Interviewer: The target is an HTH arsR-type domain-containing protein from Chloroflexota: MDRSNDWRELKTMMKALADVVRLTIIYHLARKPEMTVTALTDALEISQPLVSWHLRKLQRAGLTRMRRAGRQVYCSLDKERFQYCLQRLQQLVDPGFVLATLPVGSLARVEAAAEVNLEE

The starting minibinder is: SPTKEEIQALFLAFLARIANGGPPQFSPRTREAAKRAAKKVTGEDIDADVPPEKMMEVAVKFKDVIEDFLDQ

A model of the two together, with the target as the first chain:
């Protein structure tokens, strides 16, 4: 296991998520299997070149996938990588917490032994 | 007037809501911080119908705080 590579990946993902437009893109993609770049552009109400620039940042961080089908480009959230980013971030923000829903294949050495927050 | 800790907890709460569709799983201390931040920003608990736009406005304010985490 390469811990230095894990920290670099997390930092890259965090930088990609530290932007209002990119968080809005993630929000939309989390609610659908995929969206076209055109549909994202309509939802965000900014120019398509700017949407594409933000999508490139997310794609470089490995948080989104793109595929072409005909004249359309479809974007989807890499849910496994986003969940990984969330779990690693939670370890930084709340170091006493053990994630009960850590996905398979992640750095899951910490078991879900901490008291779970009963907030709805 | 949310503290940095409260903003950090709120940002994590937002990301958890995006990923899991529901309330985040926090230690009691972090849960309280997230609740205080959400109440200061929206007047409601973090589990209420907080619009993503409002949470994202708060998220912009602590971009540097997130980067400080990564530099530790």
């Amino acid at each position: 296991m390469d811990r230095s590579n894990d920290w670099r990946e997390l930092k890259t993902m965090m930088k990609a998520l530290a932007d209002v437009v990119r968080l809005t893109i993630i929000y939309h993609l989390a609610r659908k299997p995929e969206m076209t770049v055109t549909a994202l552009t309509d939802a965000l109400e900014i120019s398509q070149p700017l949407v594409s620039w933000h999508l490139r940042k997310l794609q470089r961080a490995g948080l989104t996938r793109m595929r072409r089908a005909g004249r359309q480009v479809y974007c989807s959230l890499d849910k496994e990588r986003f969940q990984y980013c969330l779990q690693r971030l939670q370890q930084l923000v709340d170091p006493g917490f053990v994630l009960a829903t850590l996905p398979v294949g992640s750095l899951a050495r910490v078991e879900a032994a901490a008291e779970v927050n009963l907030e709805e | 007037s949310p503290t940095k800790e409260e903003i950090q907890a709120l940002f994590l709460a937002f990301l958890a809501r995006i990923a899991n569709g529901g309330p985040p799983q926090f230690s009691p201390r972090t849960r309280e911080a997230a609740k205080r931040a959400a109440k200061k920003v929206t007047g409601e608990d973090i589990d209420a119908d907080v619009p993503p736009e409002k949470m994202m406005e708060v998220a912009v304010k602590f971009k540097d705080v997130i980067e400080d985490f990564l530099d530790q």

Designer: All structures and outcomes here are computed predictions, with nothing measured.

Interviewer: What happens with arginine 31 to histidine, in the binder's second helix?

Designer: Predicted binding is unchanged. Neither side chain steadily touches the target, and binder Gln25 leaves target Phe97 at no evident cost. The starting design remains the parent, the running best against which each step is compared.

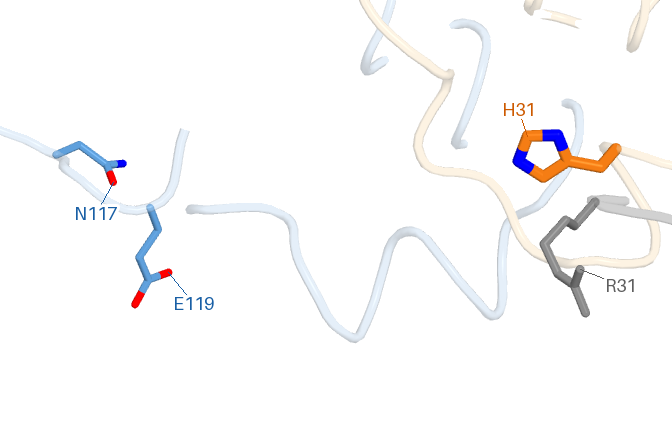
Arginine 31 (gray) to histidine (orange), with target Asn117 and Glu119 (blue). Throughout, dashed lines are the polar contacts of just the one model drawn; the text goes by what most predictions agree on, which may be fewer bonds.

Interviewer: And arginine 31 to aspartate?

Designer: This is predicted to be harmless, but isn't kept. The binder shifts, its Gln25 and Leu12 losing contacts while its Ser27 reaches target Phe97. Position 31 still lacks a steady partner, which may be why reversing its charge is tolerated.

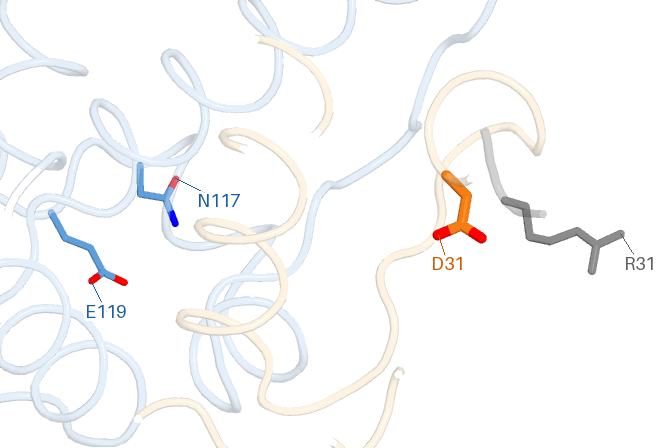
Arginine 31 to aspartate, with target Asn117 and Glu119.

Interviewer: What about leucine 12 to phenylalanine, in the first helix?

Designer: The predicted effect is neutral, so leucine stays. Both residues lie against target Leu89 and Gln90, and the ring trades target Val93 for Leu86, apparently an even hydrophobic exchange.

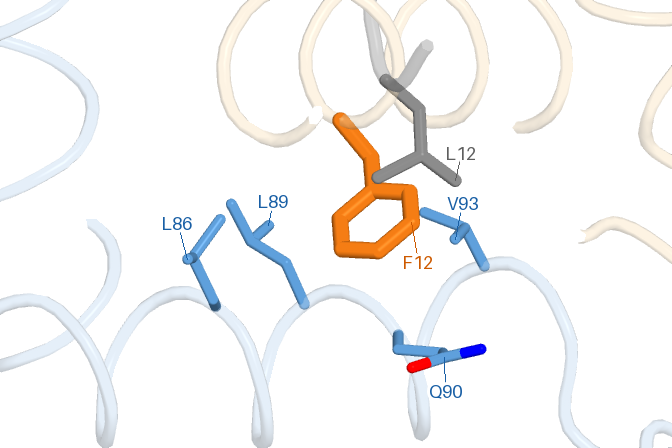
Leucine 12 to phenylalanine, with target Leu86, Leu89, Gln90 and Val93.

Interviewer: Lysine 35 to glutamate, in the second helix?

Designer: Predicted binding is unchanged, and so is the parent. Neither residue engages the target. Elsewhere, binder Thr30 gains target Val93, while binder Gln25 loses target Phe97.

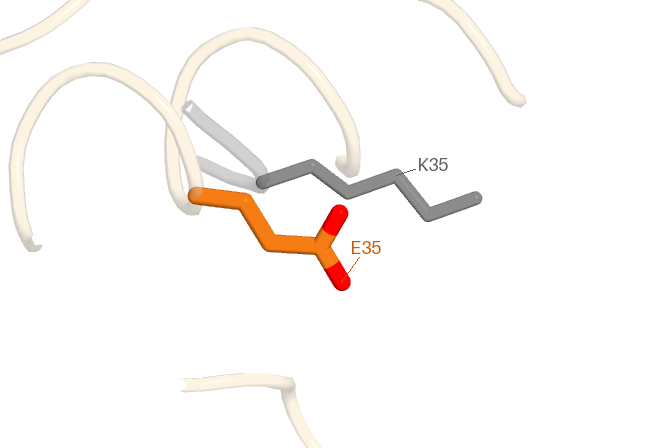
Lysine 35 to glutamate, with the old binder laid onto the new pose.

Interviewer: How does aspartate 47 to glutamine fare, in a loop?

Designer: It is strongly disfavored by the calculation and dropped. The variant cannot be placed reliably on the target. Since Asp47 has no steady target partner, the contacts don't explain this; it may support the binder's own fold.

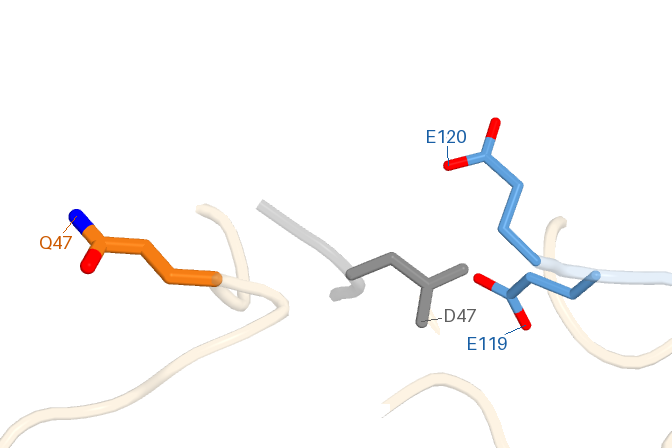
Aspartate 47 to glutamine, laid onto the parent's pose, with target Glu119 and Glu120.

Interviewer: Leucine 15 to phenylalanine, in the first helix?

Designer: This substitution is predicted to weaken binding, so leucine stays. Leucine nestles against target Phe82 and Leu86, whereas the variant's placement is uncertain. A larger, rigid ring may not fit that hydrophobic space.

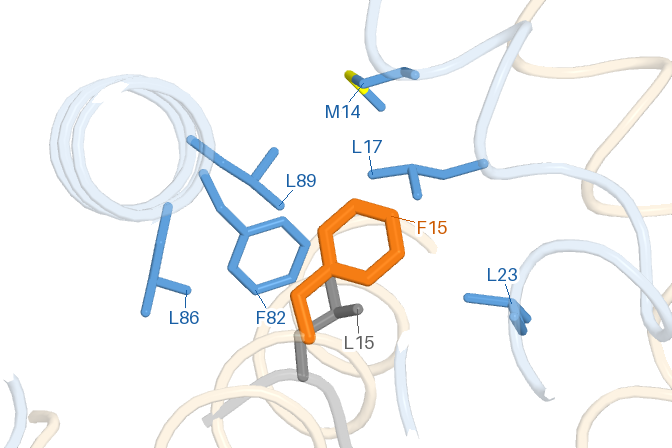
Leucine 15 to phenylalanine, with target residues including Leu17, Phe82 and Leu86.

Interviewer: Alanine 59 to phenylalanine, in the third helix?

Designer: Predicted binding is greatly improved, and this becomes the parent. Alanine only grazes target Leu23, while phenylalanine spreads across target Ala18, Asp19, Val20 and Leu23. The binder shifts, giving up its Val60 contact with target Val20 and its Gln25 backbone hydrogen bond to target Gln90. Covering surface that a methyl group cannot reach probably outweighs those losses.

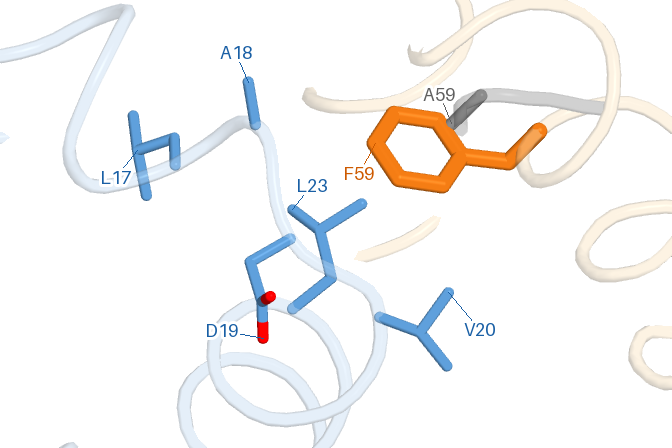
Alanine 59 to phenylalanine, with target Leu17, Ala18, Asp19, Val20 and Leu23.

Interviewer: What does phenylalanine 11 to tyrosine do, in the first helix?

Designer: The predicted effect is negative, and the parent stands. Phenylalanine rests against target Met14, Leu17 and Ala18. Tyrosine keeps only Met14, adding a hydrogen bond to its backbone. Accommodating the hydroxyl seems to cost more in hydrophobic packing than the bond returns.

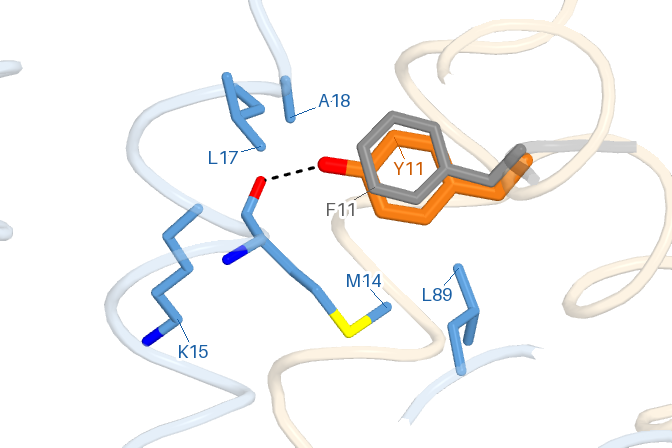
Phenylalanine 11 to tyrosine, with target residues including Met14, Leu17 and Ala18.

Interviewer: Arginine 17 to proline, in the same helix?

Designer: It is predicted to be harmful and is set aside. Arginine's faint contact with target Arg31 disappears, although binder Glu5 and Arg29 pick up target Val93. Proline lacks the backbone amide hydrogen that a helix uses, so it may distort this one.

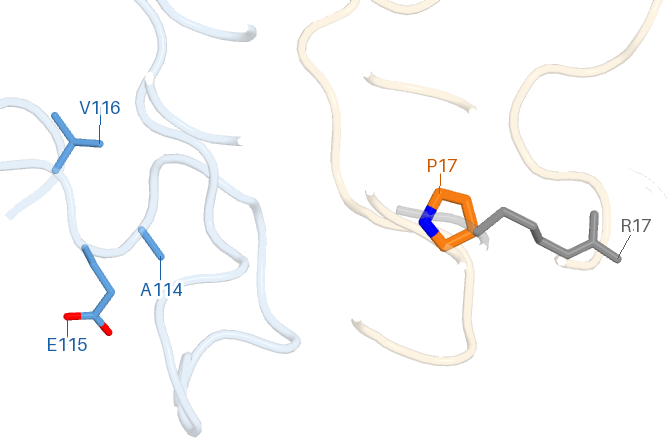
Arginine 17 to proline, with target Ala114, Glu115 and Val116.

Interviewer: And phenylalanine 59 to aspartate?

Designer: Predicted binding is reduced, so phenylalanine stays. Of the ring's target partners, aspartate retains only Val20, and the binder shifts, rearranging its first-helix contacts. A short, charged side chain probably suits this largely nonpolar patch poorly, especially beside target Asp19.

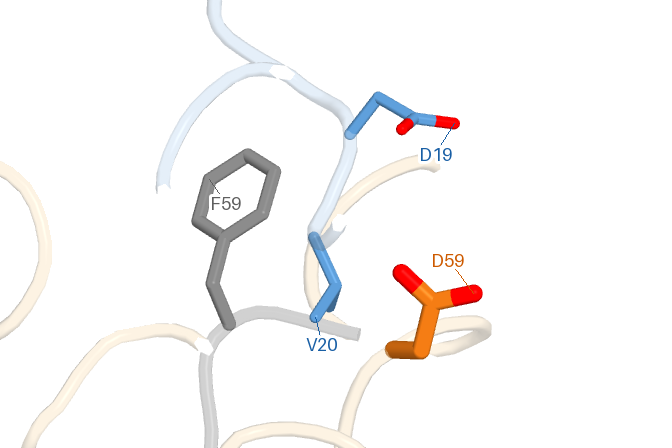
Phenylalanine 59 to aspartate, the old binder overlaid on the new pose, with target Asp19 and Val20.

Interviewer: Phenylalanine 69 to leucine, in the third helix?

Designer: The calculation disfavors it, and it isn't kept. Phenylalanine brushes target Met14, while leucine has no lasting contact. So small a loss hardly explains the result; the ring might also brace the binder itself.

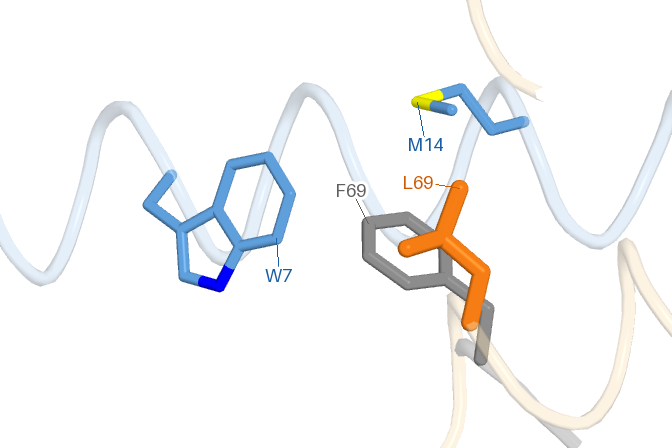
Phenylalanine 69 to leucine, with target Trp7 and Met14.

Interviewer: Glutamine 8 to leucine, in the first helix?

Designer: This step is predicted to strengthen binding and gives the new parent. Leucine keeps glutamine's contact with target Leu92 and adds Met14, while binder Leu70 gains target Lys11. A nonpolar side chain plausibly suits those hydrophobic neighbors better than an amide does.

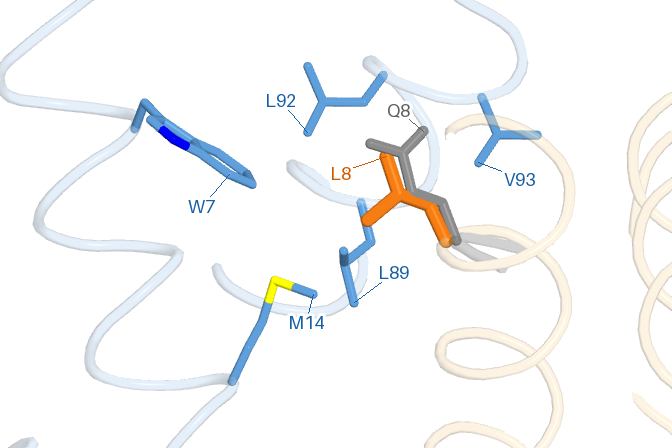
Glutamine 8 to leucine, with target residues including Met14 and Leu92.

Interviewer: How about leucine 12 to isoleucine?

Designer: It is predicted to be harmless, without displacing the parent. Isoleucine holds target Leu89 and Gln90 but loses Leu86, and target Val93 exchanges binder Ala9 and Thr30 for Glu5. As with phenylalanine, this position seems tolerant of different hydrophobic shapes.

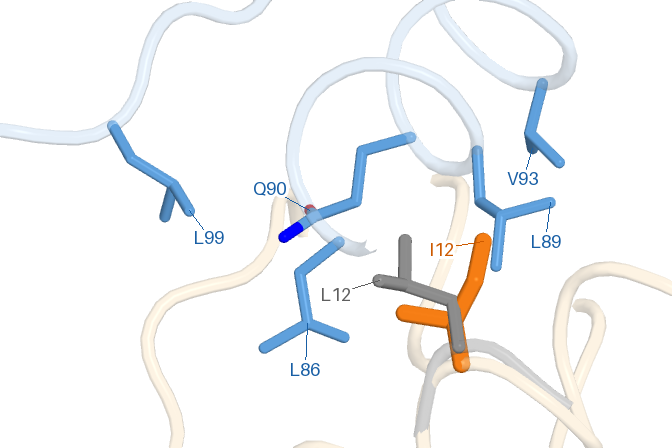
Leucine 12 to isoleucine, with target residues including Leu86, Leu89 and Gln90.

Interviewer: Isoleucine 18 to valine, further along that helix?

Designer: Predicted binding is reduced, so isoleucine stays. It touches target Ile26 and Tyr27, and its backbone hydrogen-bonds to target Arg31; valine keeps only Tyr27. The binder also shifts, losing some Phe11 packing and its Ser27 hydrogen bond to target Asp94. Isoleucine's extra carbon may help seat the whole helix.

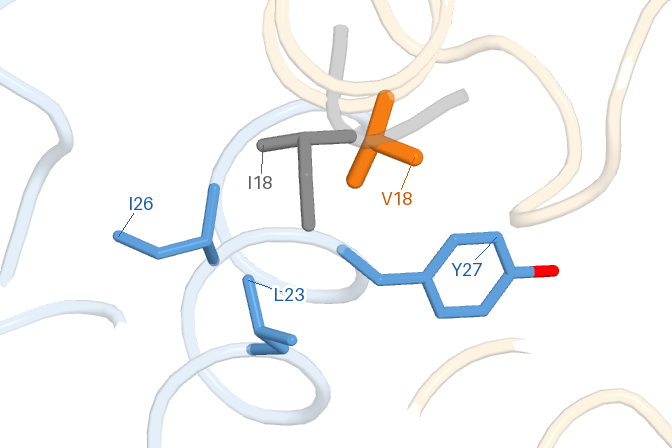
Isoleucine 18 to valine, the old binder overlaid on the new pose, with target Leu23, Ile26 and Tyr27.

Interviewer: Phenylalanine 69 to arginine?

Designer: The predicted effect is strongly negative, and the parent stands. In this parent the ring lies against target Trp7, whereas arginine finds no steady partner. Together with the leucine result, that suggests a need for aromatic bulk here.

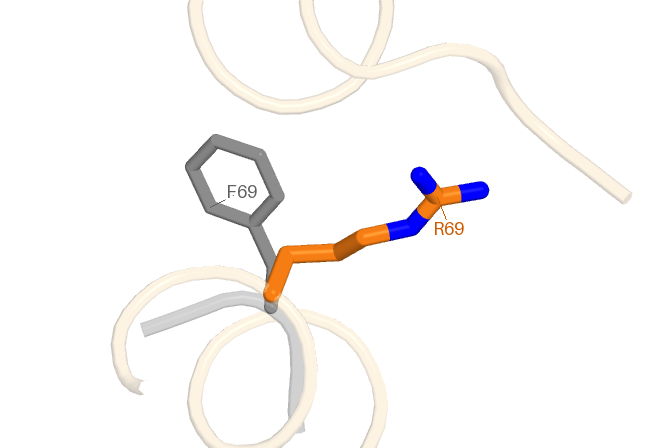
Phenylalanine 69 to arginine, with the old binder laid onto the new pose.

Interviewer: Alanine 9 to serine, in the first helix?

Designer: Predicted binding is unchanged, and alanine is retained. Alanine sits against target Val93, which the more polar serine only skims. Binder Leu8 now reaches that valine, perhaps compensating.

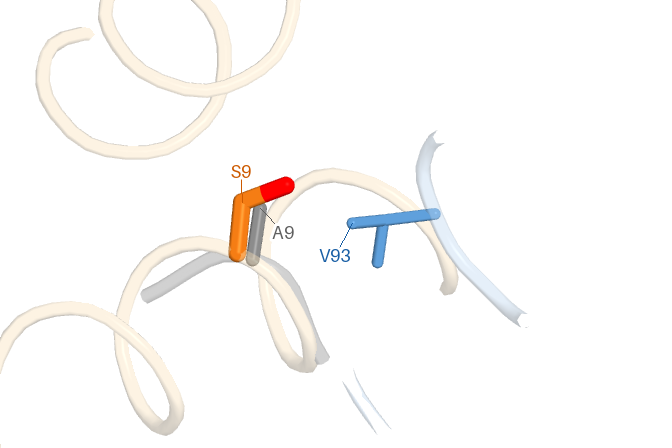
Alanine 9 to serine, with target Val93.

Interviewer: What about phenylalanine 14 to isoleucine, in the same helix?

Designer: It is strongly favored by the calculation and becomes the parent. Phenylalanine has no steady target contact by this stage, isoleucine just brushes target Leu23, and binder Leu70 loses its packing against target Lys11. These contacts don't explain the gain. One possibility is a better fit within the binder.

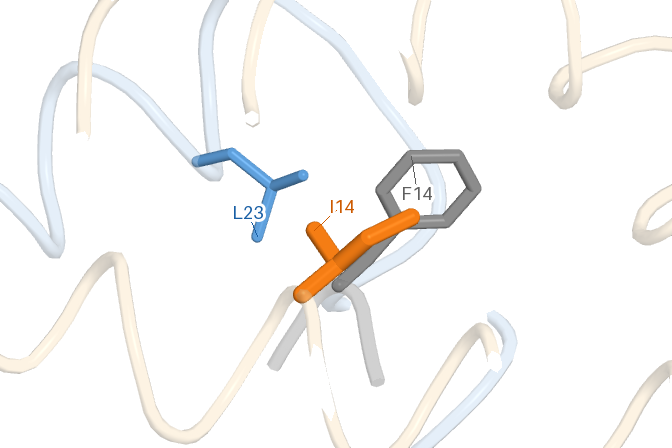
Phenylalanine 14 to isoleucine, with target Leu23.

Interviewer: Glycine 21 to tyrosine, in a loop?

Designer: The predicted effect is neutral, so glycine stays. Tyrosine reaches target Phe82, Gln83 and Leu86, where glycine has no steady partner. Losing glycine's backbone freedom may offset the added packing.

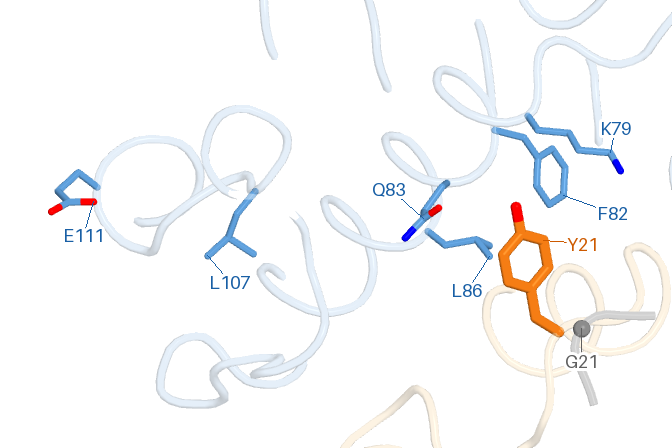
Glycine 21 to tyrosine, with target residues including Phe82, Gln83 and Leu86.

Interviewer: Glutamate 5 to valine, in the first helix?

Designer: Predicted binding is unchanged, and the substitution isn't kept. Valine settles against target Val93, which glutamate only grazes, but binder Arg29 loses its hydrogen bond to that residue's backbone. The changes may cancel.

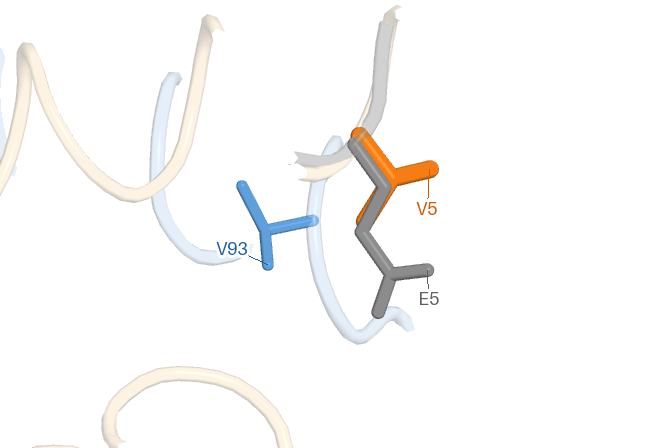
Glutamate 5 to valine, with target Val93.

Interviewer: Which design ranks best overall?

Designer: The one combining alanine 59 to phenylalanine, glutamine 8 to leucine and phenylalanine 14 to isoleucine. Its interface is confidently modelled, and predicted binding is greatly improved over the start.

Its sequence is: SPTKEEILALFLAILARIANGGPPQFSPRTREAAKRAAKKVTGEDIDADVPPEKMMEVFVKFKDVIEDFLDQ

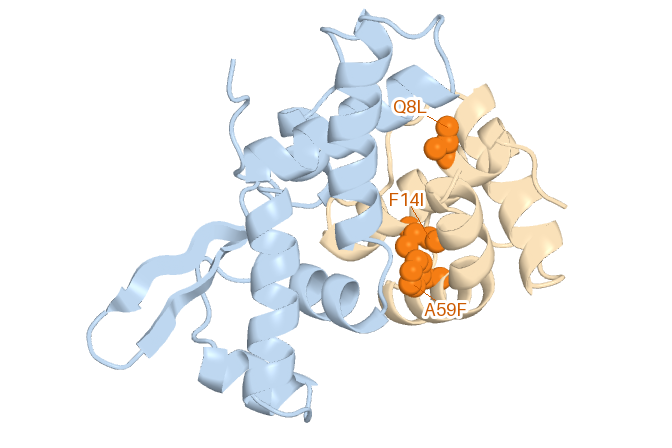
The final complex, target pale blue and binder pale orange, with side chains that differ from the start as orange spheres.

Interviewer: What does this target want from a binder?

Designer: The predictions favor a closely fitted hydrophobic face. On the binder's first helix, that means Leu8 against target Leu92, Phe11 against target Met14, Leu17 and Ala18, Leu15 against target Leu17 and Leu86, and Ile18 against target Tyr27. Isoleucine is preferred to phenylalanine at position 14, while position 12 accepts leucine, isoleucine or phenylalanine.

On the third helix, they favor aromatic rings: Phe59 over target Ala18, Asp19, Val20 and Leu23, and Phe69 beside target Trp7. Binder Ser27, Arg29 and Thr30 add modelled hydrogen bonds to target Asp94, the Val93 backbone and Gln90, respectively, though no substitution tests them.

The predictions argue against aspartate at binder position 59, leucine or arginine at 69, a hydroxyl on Phe11, a ring at 15, a shorter side chain at 18 and proline at 17. They also favor keeping binder Asp47, even though it makes no steady contact with the target.